The target is a BON domain-containing protein from Nitrospirota.

Target sequence: MKRAALLVLLVSLAVQGCGMERQRVATPPPNEAVESKIESKLKSDPLTAAWQIRPHVEGNVVVLNGLVDREEERQRAEALTREVVGELRRVDNQLMLTNEVILDNSIVAKLKTDLITDPATRQANIDVKSRKGVVILEGEVKTKDQSRQAEKLANGIAGVKHVENKIKVQEKG

Starting binder sequence: MSRNAEAERLFRRAVELAERGASAAELMRVLWELRQLPDEYFEGLEDSVDQRFTYLEVKVAELAQ

Computed backbone of the complex, before any changes:
């Protein structure tokens, strides 16, 4: 679906009046106009200009997605977004730091290798995710010992802060 | 129309970074961009996508050490 078609549809649906033009009084800007204004603001600021930050408006929330290197860049992007939207919308800052994503990548890569190598877990179908050092284990195993061994392997990896073990043990069926 | 071309371009860039020993951060930024692509960008590439991601993920981990 093309963005130009979405723009035409959004303008057509947003106003149920005789005119298509913006009224002088209190018509909220179209979401894409707000997104574009935020993008322009981010591109003009030295702390955020180098990053591909994607603002997206969902109702009364602006979601910021992207990757930056430093916490101050993440915070600056949020501040600049608040300058555009004021109190009309909340800002949901979903930017990740490069080092956070690198650490999570290393955790998942190492854990997948450990699970395949360990005799207790190599036959099990275990999904592994990590976010900011919190490991999530999912899937189904036959025994509680398999689940416990998977959790033990996860806890042994450098950088893991916490393990959320959501593995289901098949005792019936 | 050229969704596969974009995914292929990013994969080629990532492989180039990995092979020349670029920083983990540079490679991770490209890998992150690949992960954000919608699934239709990988239509027609399914046979190789998992292997390509695994290769790059391992390379990021190696470069980060």
């Amino acid at each position: 679906m093309k963005r130009a078609a979405l723009l035409v549809l959004l303008v057509s649906l947003a106003v149920q009046g005789c005119g298509m033009e913006r009224q002088r009084v209190a018509t909220p800007p179209p979401n894409e106009a707000v997104e574009s204004k935020i993008e322009s603001k981010l591109k003009s600021d030295p702390l955020t200009a180098a990053w591909q930050i994607r603002p997206h408006v969902e109702g009364n929330v602006v979601v910021l997605n992207g990757l930056v290197d430093r916490e101050e860049e993440r915070q600056r992007a949020e501040a600049l977004t608040r300058e555009v939207v004021g109190e009309l919308r909340r800002v949901d800052n979903q930017l990740m730091l490069t080092n956070e994503v690198i650490l999570d990548n290393s955790i998942v890569a190492k854990l997948k290798t450990d699970l395949i190598t360990d005799p207790a877990t190599r036959q099990a179908n275990i999904d592994v995710k990590s976010r900011k050092g919190v490991v999530i284990l999912e899937g189904e195993v036959k025994t509680k010992d398999q689940s416990r061994q998977a959790e033990k392997l996860a806890n042994g990896i450098a950088g893991v802060k916490h393990v959320e073990n959501k593995i289901k043990v098949q005792e019936k069926g | 129309m050229s969704r596969n071309a974009e995914a292929e371009r990013l994969f080629r860039r990532a492989v180039e970074l990995a092979e020349r020993g670029a920083s983990a951060a540079e490679l991770m930024r490209v890998l992150w961009e690949l992960r954000q692509l919608p699934d239709e960008y990988f239509e027609g590439l399914e046979d190789s996508v998992d292997q390509r991601f695994t290769y790059l993920e391992v390379k990021v981990a190696e470069l980060a050490q």

All structures and outcomes here are computed predictions, untested by experiment.

In the binder's second helix, Met28 rests against target Val101, Ile102 and Asn105, and Glu33 grazes target Gln52. In its third, Ala61 meets target Ser106. How would p.Met28Phe + p.Glu33Gln + p.Ala61Met change the binder's engagement with the target?

Prediction: Engagement weakens greatly, and the starting sequence remains the working design. No reliable bound arrangement emerges. The larger side chains at 28 and 61 may crowd the interface, but no substitution can be blamed individually.

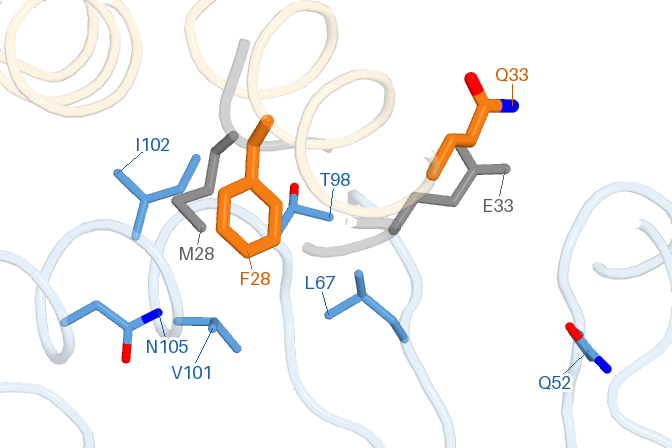
Substitutions p.Met28Phe + p.Glu33Gln, with old side chains gray, new ones orange, and target residues including Gln52, Val101 and Ile102 blue. Each close-up shows one of several predicted models, with close polar atoms joined by dashes; only those that persist from model to model count as bonds in the text.

Binder Ala25, in the second helix, brushes target Thr98 and Ile102, while Trp32 lies against target Gly66, Leu67 and Val101. Third-helix Glu57 contacts target Asn105, sharing a backbone hydrogen bond. How does p.Ala25Pro + p.Trp32Glu + p.Glu57His fare compared with the working design?

Prediction: It fares much worse, with no dependable placement on the target. Putting a charge against a nonpolar patch is one plausible cause, and proline may also disturb the helix.

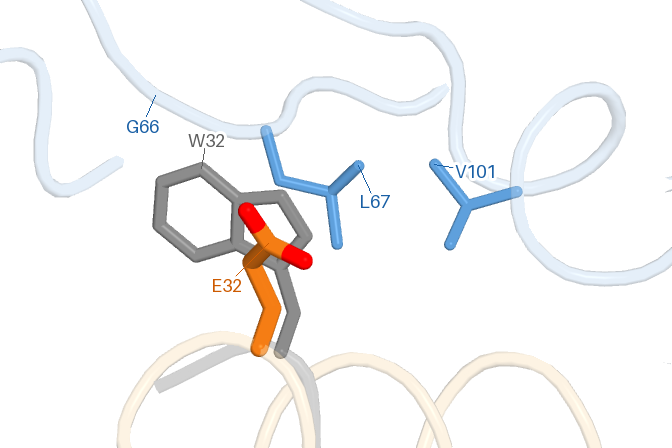
Substitution p.Trp32Glu, overlaid on the earlier pose, with target Gly66, Leu67 and Val101.

Binder Asn4, in the first helix, and Leu45, in a loop, make no lasting target contact, whereas Trp32 covers target Gly66, Leu67 and Val101. Is p.Asn4Ser + p.Trp32Tyr + p.Leu45Met a stronger or weaker binder than the working design?

Prediction: Much stronger, and all three substitutions enter the working design. Tyr32 covers the same patch, Ser4 and Met45 form no steady contacts, and Ala61 loses its packing against target Ser106. The smaller aromatic ring may fit better, but the contacts neither explain the gain nor assign it to one substitution.

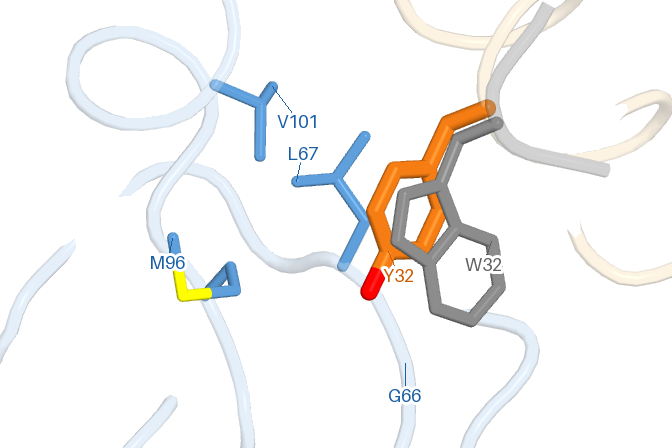
Substitution p.Trp32Tyr with target Gly66, Leu67, Met96 and Val101.

Arg35, in the binder's second helix, hydrogen-bonds to target Asn105. Should I expect p.Arg35Gln to boost binding?

Prediction: Yes, a boost is likely, and the substitution is carried forward. Gln35 has no persistent target contact, so its own interactions do not explain the improvement. In this new working design, binder Tyr32 lies against target Leu67, Met96 and Val101, and binder Glu57 has a salt bridge to target Lys112.

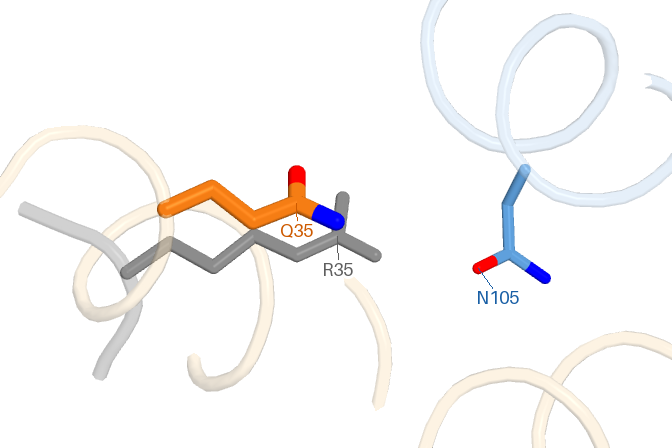
Substitution p.Arg35Gln with target Asn105.

The binder's second-helix Arg29 leans on target Trp51 and Leu67 and forms a salt bridge with target Asp69. Binder Glu57 bonds with target Asn105 and Lys112, and Ala61 skims target Asn105 and Ala109. How would p.Arg29Ile + p.Glu57Gln + p.Ala61Tyr change engagement?

Prediction: It weakens engagement sharply, and the binder shifts. Ile29 only grazes target Gln52 and Leu67. Gln57 hydrogen-bonds to target Asn105 and Lys112 and rests against Asn105 and Val108, while Tyr61 meets target Ser106. Binder Thr54 reaches target Lys112, and Gln35 gains a hydrogen bond to target Asn105, which loses its packing with binder Met28 and Val60. The new contacts apparently cannot make up for the lost salt bridges and packing.

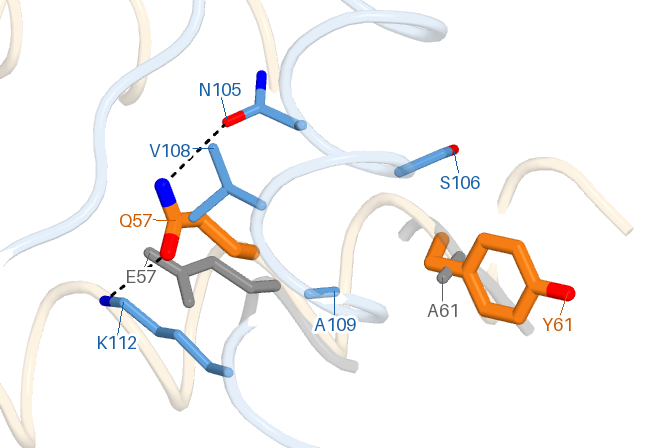
Substitutions p.Glu57Gln + p.Ala61Tyr with target Asn105, Ser106, Val108 and Lys112.

Binder Met28 nestles against Val101, Ile102 and Asn105 on a target helix. How does p.Met28Glu fare compared with the working design?

Prediction: It fares far worse, yielding no trustworthy complex. Glutamate probably pays a high price for shedding water beside the target's nonpolar valine and isoleucine, which cannot offset its charge.

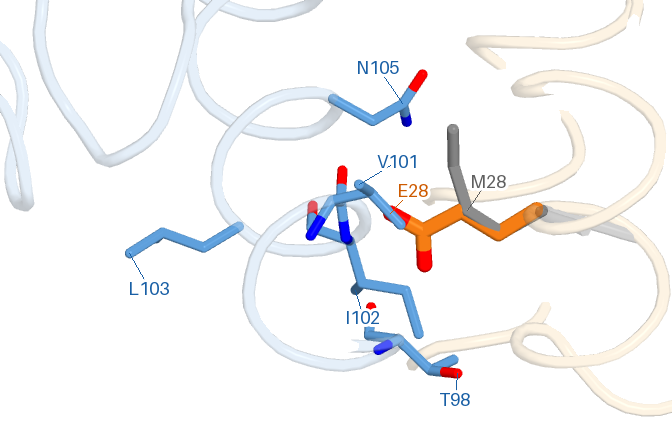
Substitution p.Met28Glu, overlaid on the earlier pose, with target Val101, Ile102 and Asn105.

Binder Arg29 spans target loop residues Trp51, Leu67 and Asp69. Is the p.Arg29Asn variant a stronger or weaker binder than the working design?

Prediction: Much weaker, and its position on the target is uncertain. Asparagine is short and neutral, so it likely supplies neither arginine's extended packing surface nor its charge pairing with target Asp69.

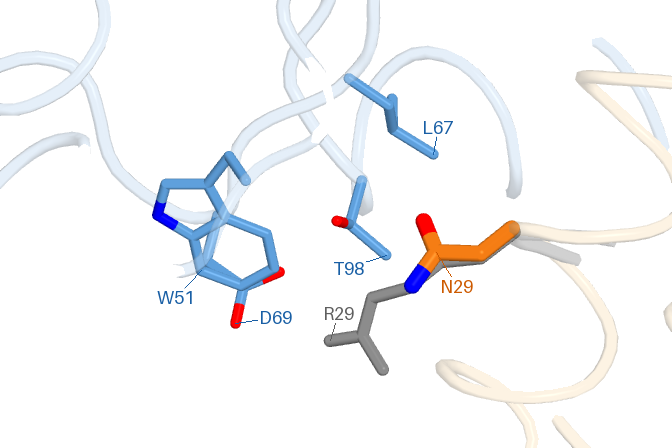
Substitution p.Arg29Asn, overlaid on the earlier pose, with target Trp51, Leu67 and Asp69.

Binder Arg29 and Glu57 pair with target Asp69 and Lys112, respectively, while Ala61 lightly touches target Asn105 and Ala109. Should I expect p.Arg29Met + p.Glu57His + p.Ala61Leu to boost binding?

Prediction: No, expect a steep decline, with no clear binding mode. Methionine offers length without charge, and removing the binder's half of both salt bridges is a plausible cause, though the added bulk at 61 could contribute.

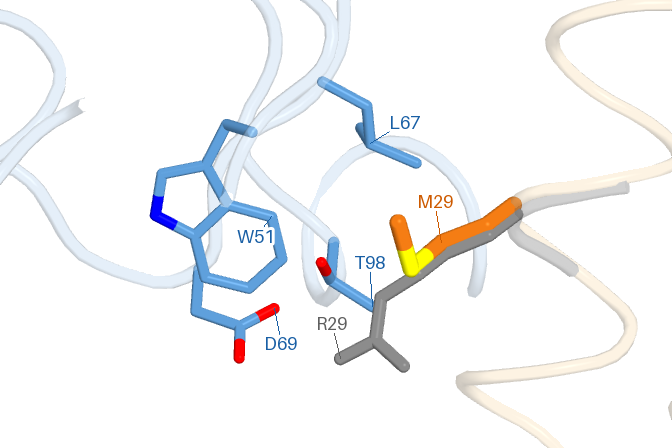
Substitution p.Arg29Met, overlaid on the earlier pose, with target Trp51, Leu67 and Asp69.

The binder's second helix makes several glancing contacts: Ala25 with target Thr98 and Ile102, Leu31 with target Asn105, and Glu33 with target Gln52. How would p.Ala25Val + p.Leu31Asp + p.Glu33Ser change engagement?

Prediction: Engagement falls greatly, and the binder cannot be placed reliably. Such light contacts do not readily explain this. Aspartate and serine favor helices less than the residues they replace, so the helix itself may suffer.

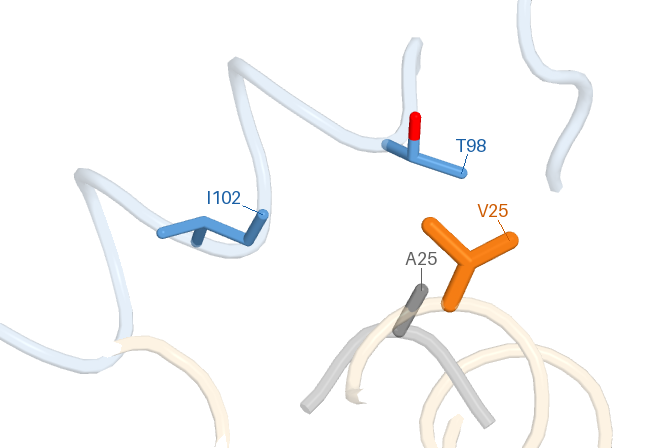
Substitution p.Ala25Val with target Thr98 and Ile102.

Binder Met28 sits against target Val101, Ile102 and Asn105. How does p.Met28Leu, which keeps the side chain nonpolar, fare compared with the working design?

Prediction: It fares much worse, with no convincing bound structure. Hydrophobicity alone seems insufficient here. Methionine's flexible, unbranched chain may follow the target surface in a way that branched leucine cannot.

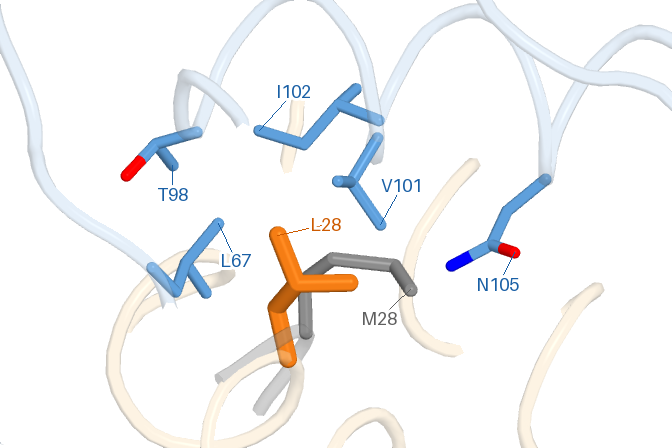
Substitution p.Met28Leu with target Val101, Ile102 and Asn105.

Binder Arg29 touches target Trp51 and Leu67 while pairing with Asp69. Is the p.Arg29Ala variant a stronger or weaker binder than the working design?

Prediction: Far weaker, without a well-defined complex. Alanine suits helices and is unlikely to clash, so the loss suggests that arginine's own interactions matter.

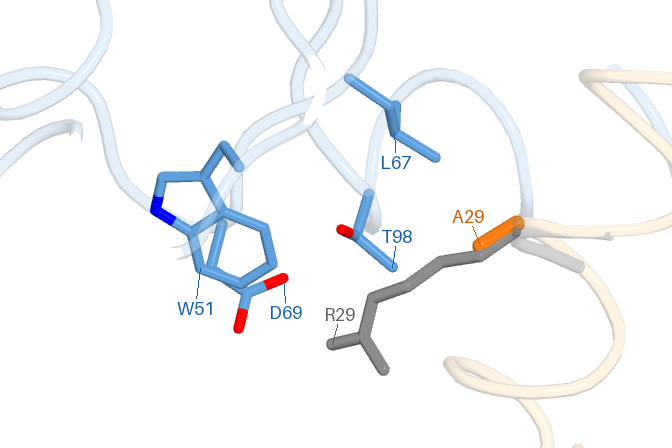
Substitution p.Arg29Ala, overlaid on the earlier pose, with target Trp51, Leu67 and Asp69.

Binder Arg29 pairs with target Asp69, Tyr32 covers target Leu67, Met96 and Val101, and third-helix Val60 meets target Asn105. Should I expect p.Arg29Asp + p.Tyr32Asn + p.Val60Gln to boost binding?

Prediction: No, expect a large decline, with no secure placement. Aspartate may repel target Asp69, while the two amides probably replace the aromatic and nonpolar packing poorly.

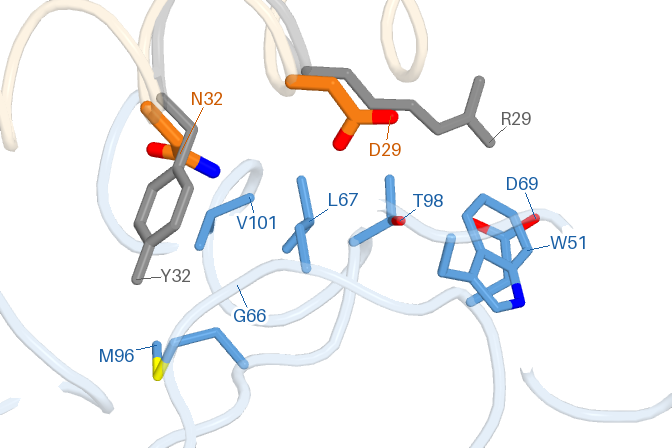
Substitutions p.Arg29Asp + p.Tyr32Asn, overlaid on the earlier pose, with target Leu67, Asp69, Met96 and Val101.

Binder Met28 and Val60 both contact the target helix at Asn105, while Arg29 reaches target Trp51, Leu67 and Asp69. How would p.Met28Glu + p.Arg29Gln + p.Val60Arg change engagement?

Prediction: It weakens engagement severely, leaving the bound arrangement unresolved. Glutamate at 28 is already damaging alone and could suffice, and neutral glutamine at 29 cannot form a salt bridge.

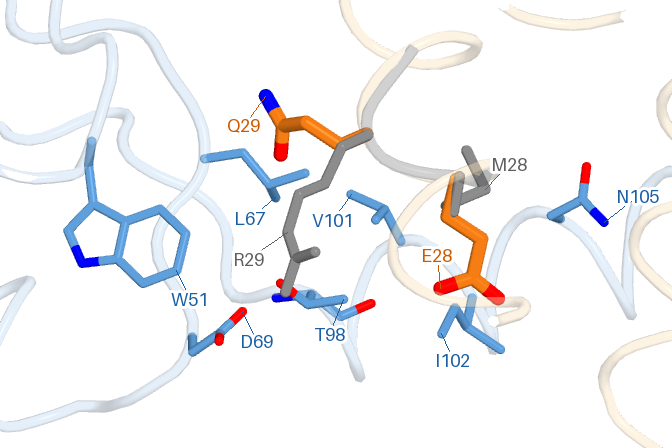
Substitutions p.Met28Glu + p.Arg29Gln, overlaid on the earlier pose, with target Trp51, Asp69, Val101 and Ile102.

Binder Met28 and Tyr32 share the nonpolar surface around target Val101, and Ala61 brushes target Asn105 and Ala109. How does p.Met28Glu + p.Tyr32Asp + p.Ala61Val fare compared with the working design?

Prediction: It fares far worse, and no reliable interface appears. Two negative charges are probably ill suited to that surface. The effect of valine at 61 cannot be separated from theirs.

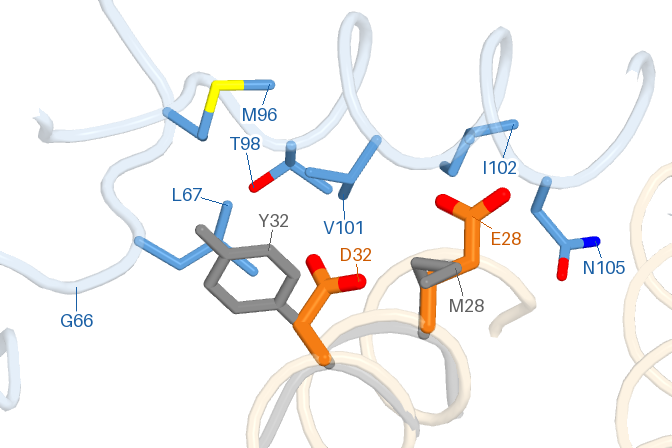
Substitutions p.Met28Glu + p.Tyr32Asp, overlaid on the earlier pose, with target Leu67, Met96, Val101 and Ile102.

Binder Met28 lies against target Val101, Ile102 and Asn105, Glu33 skims target Gln52, and Glu57 bonds with target Asn105 and Lys112. Is p.Met28Asn + p.Glu33Thr + p.Glu57Trp a stronger or weaker binder than the working design?

Prediction: Much weaker, with its placement in doubt. Asparagine is likely too short and polar to replace methionine, and tryptophan adds bulk while removing the charge that complements target Lys112.

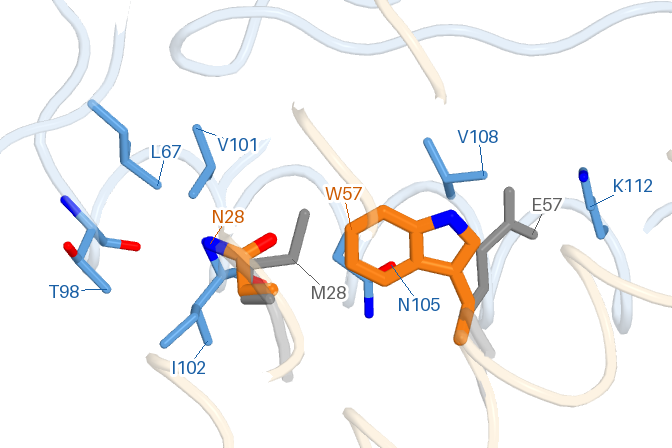
Substitutions p.Met28Asn + p.Glu57Trp, overlaid on the earlier pose, with target Val101, Asn105 and Lys112.

Binder Leu31 grazes target Asn105, Tyr32 rests on target Leu67, Met96 and Val101, and Glu57 pairs with target Lys112. Should I expect p.Leu31Phe + p.Tyr32Ile + p.Glu57Gln to boost binding?

Prediction: No, expect a sharp decline, with no dependable complex. Isoleucine may lack the broad face an aromatic ring offers, although the lost charge at 57 or extra bulk at 31 could also be responsible.

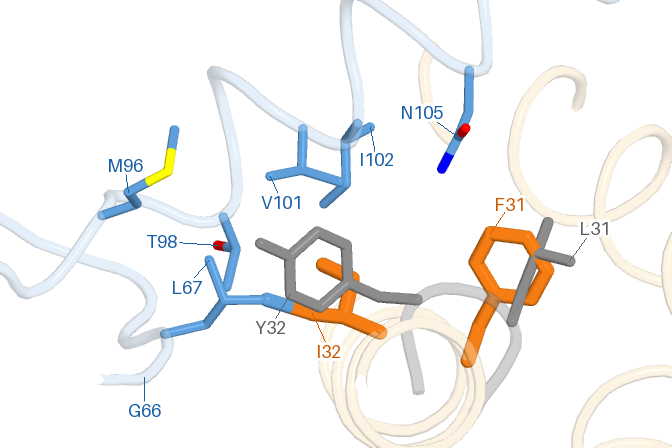
Substitutions p.Leu31Phe + p.Tyr32Ile with target Leu67, Met96, Val101 and Asn105.

Binder Ala25 brushes target Thr98 and Ile102, Arg29 engages target Trp51, Leu67 and Asp69, and Ala61 skims target Asn105 and Ala109. How would p.Ala25Gln + p.Arg29Thr + p.Ala61Gly change engagement?

Prediction: It weakens engagement greatly, and no clear bound position emerges. As with the other replacements at 29, losing a long, positive side chain is a likely cause. Glycine may also loosen the third helix.

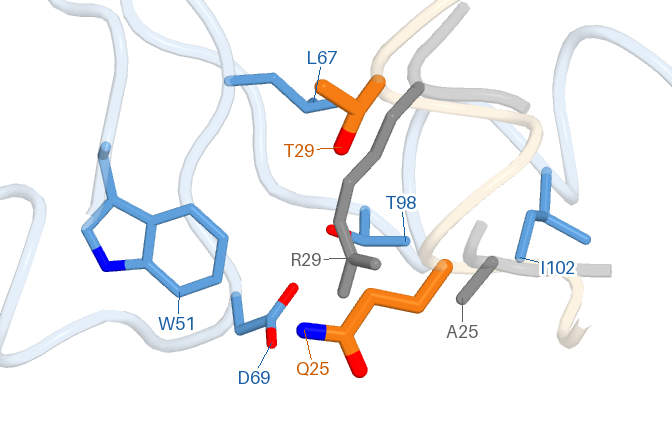
Substitutions p.Ala25Gln + p.Arg29Thr, overlaid on the earlier pose, with target Trp51, Asp69, Thr98 and Ile102.

The best design overall carries p.Asn4Ser + p.Trp32Tyr + p.Arg35Gln + p.Leu45Met and is predicted to bind much better than the starting binder.

Final binder sequence: MSRSAEAERLFRRAVELAERGASAAELMRVLYELQQLPDEYFEGMEDSVDQRFTYLEVKVAELAQ

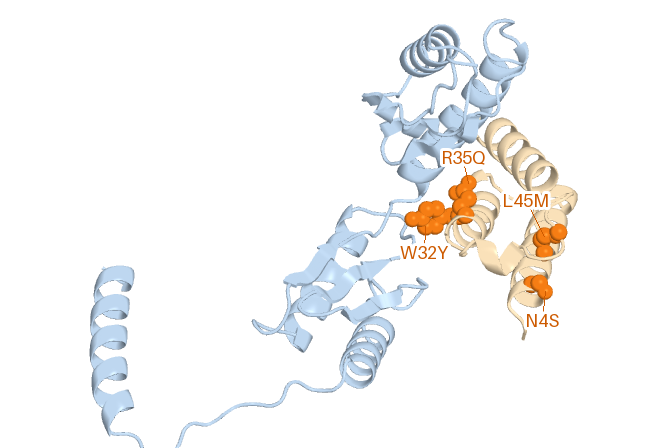
The final complex, with the target pale blue, the binder pale orange, and side chains that differ from the start as orange spheres.

The predictions favor an interface carried by binder positions 28, 29 and 32 on the second helix and 57 and 60 on the third. The clearest preferences are for flexible, nonpolar methionine at 28, against target Val101, Ile102 and Asn105, and long, positive arginine at 29, across target Trp51 and Leu67 to Asp69. With evidence only from combined substitutions, they also favor an aromatic at 32, with tyrosine in the best design, glutamate at 57 for target Asn105 and Lys112, and compact valine at 60 beside target Asn105. At 35, glutamine is preferred to arginine despite making no steady contact.

The predictions argue against replacing binder Met28, even with leucine, or giving up the reach and charge of Arg29. They also discourage acidic side chains facing the target's nonpolar patch and, more tentatively, losing the ring at 32 or the negative charge at 57.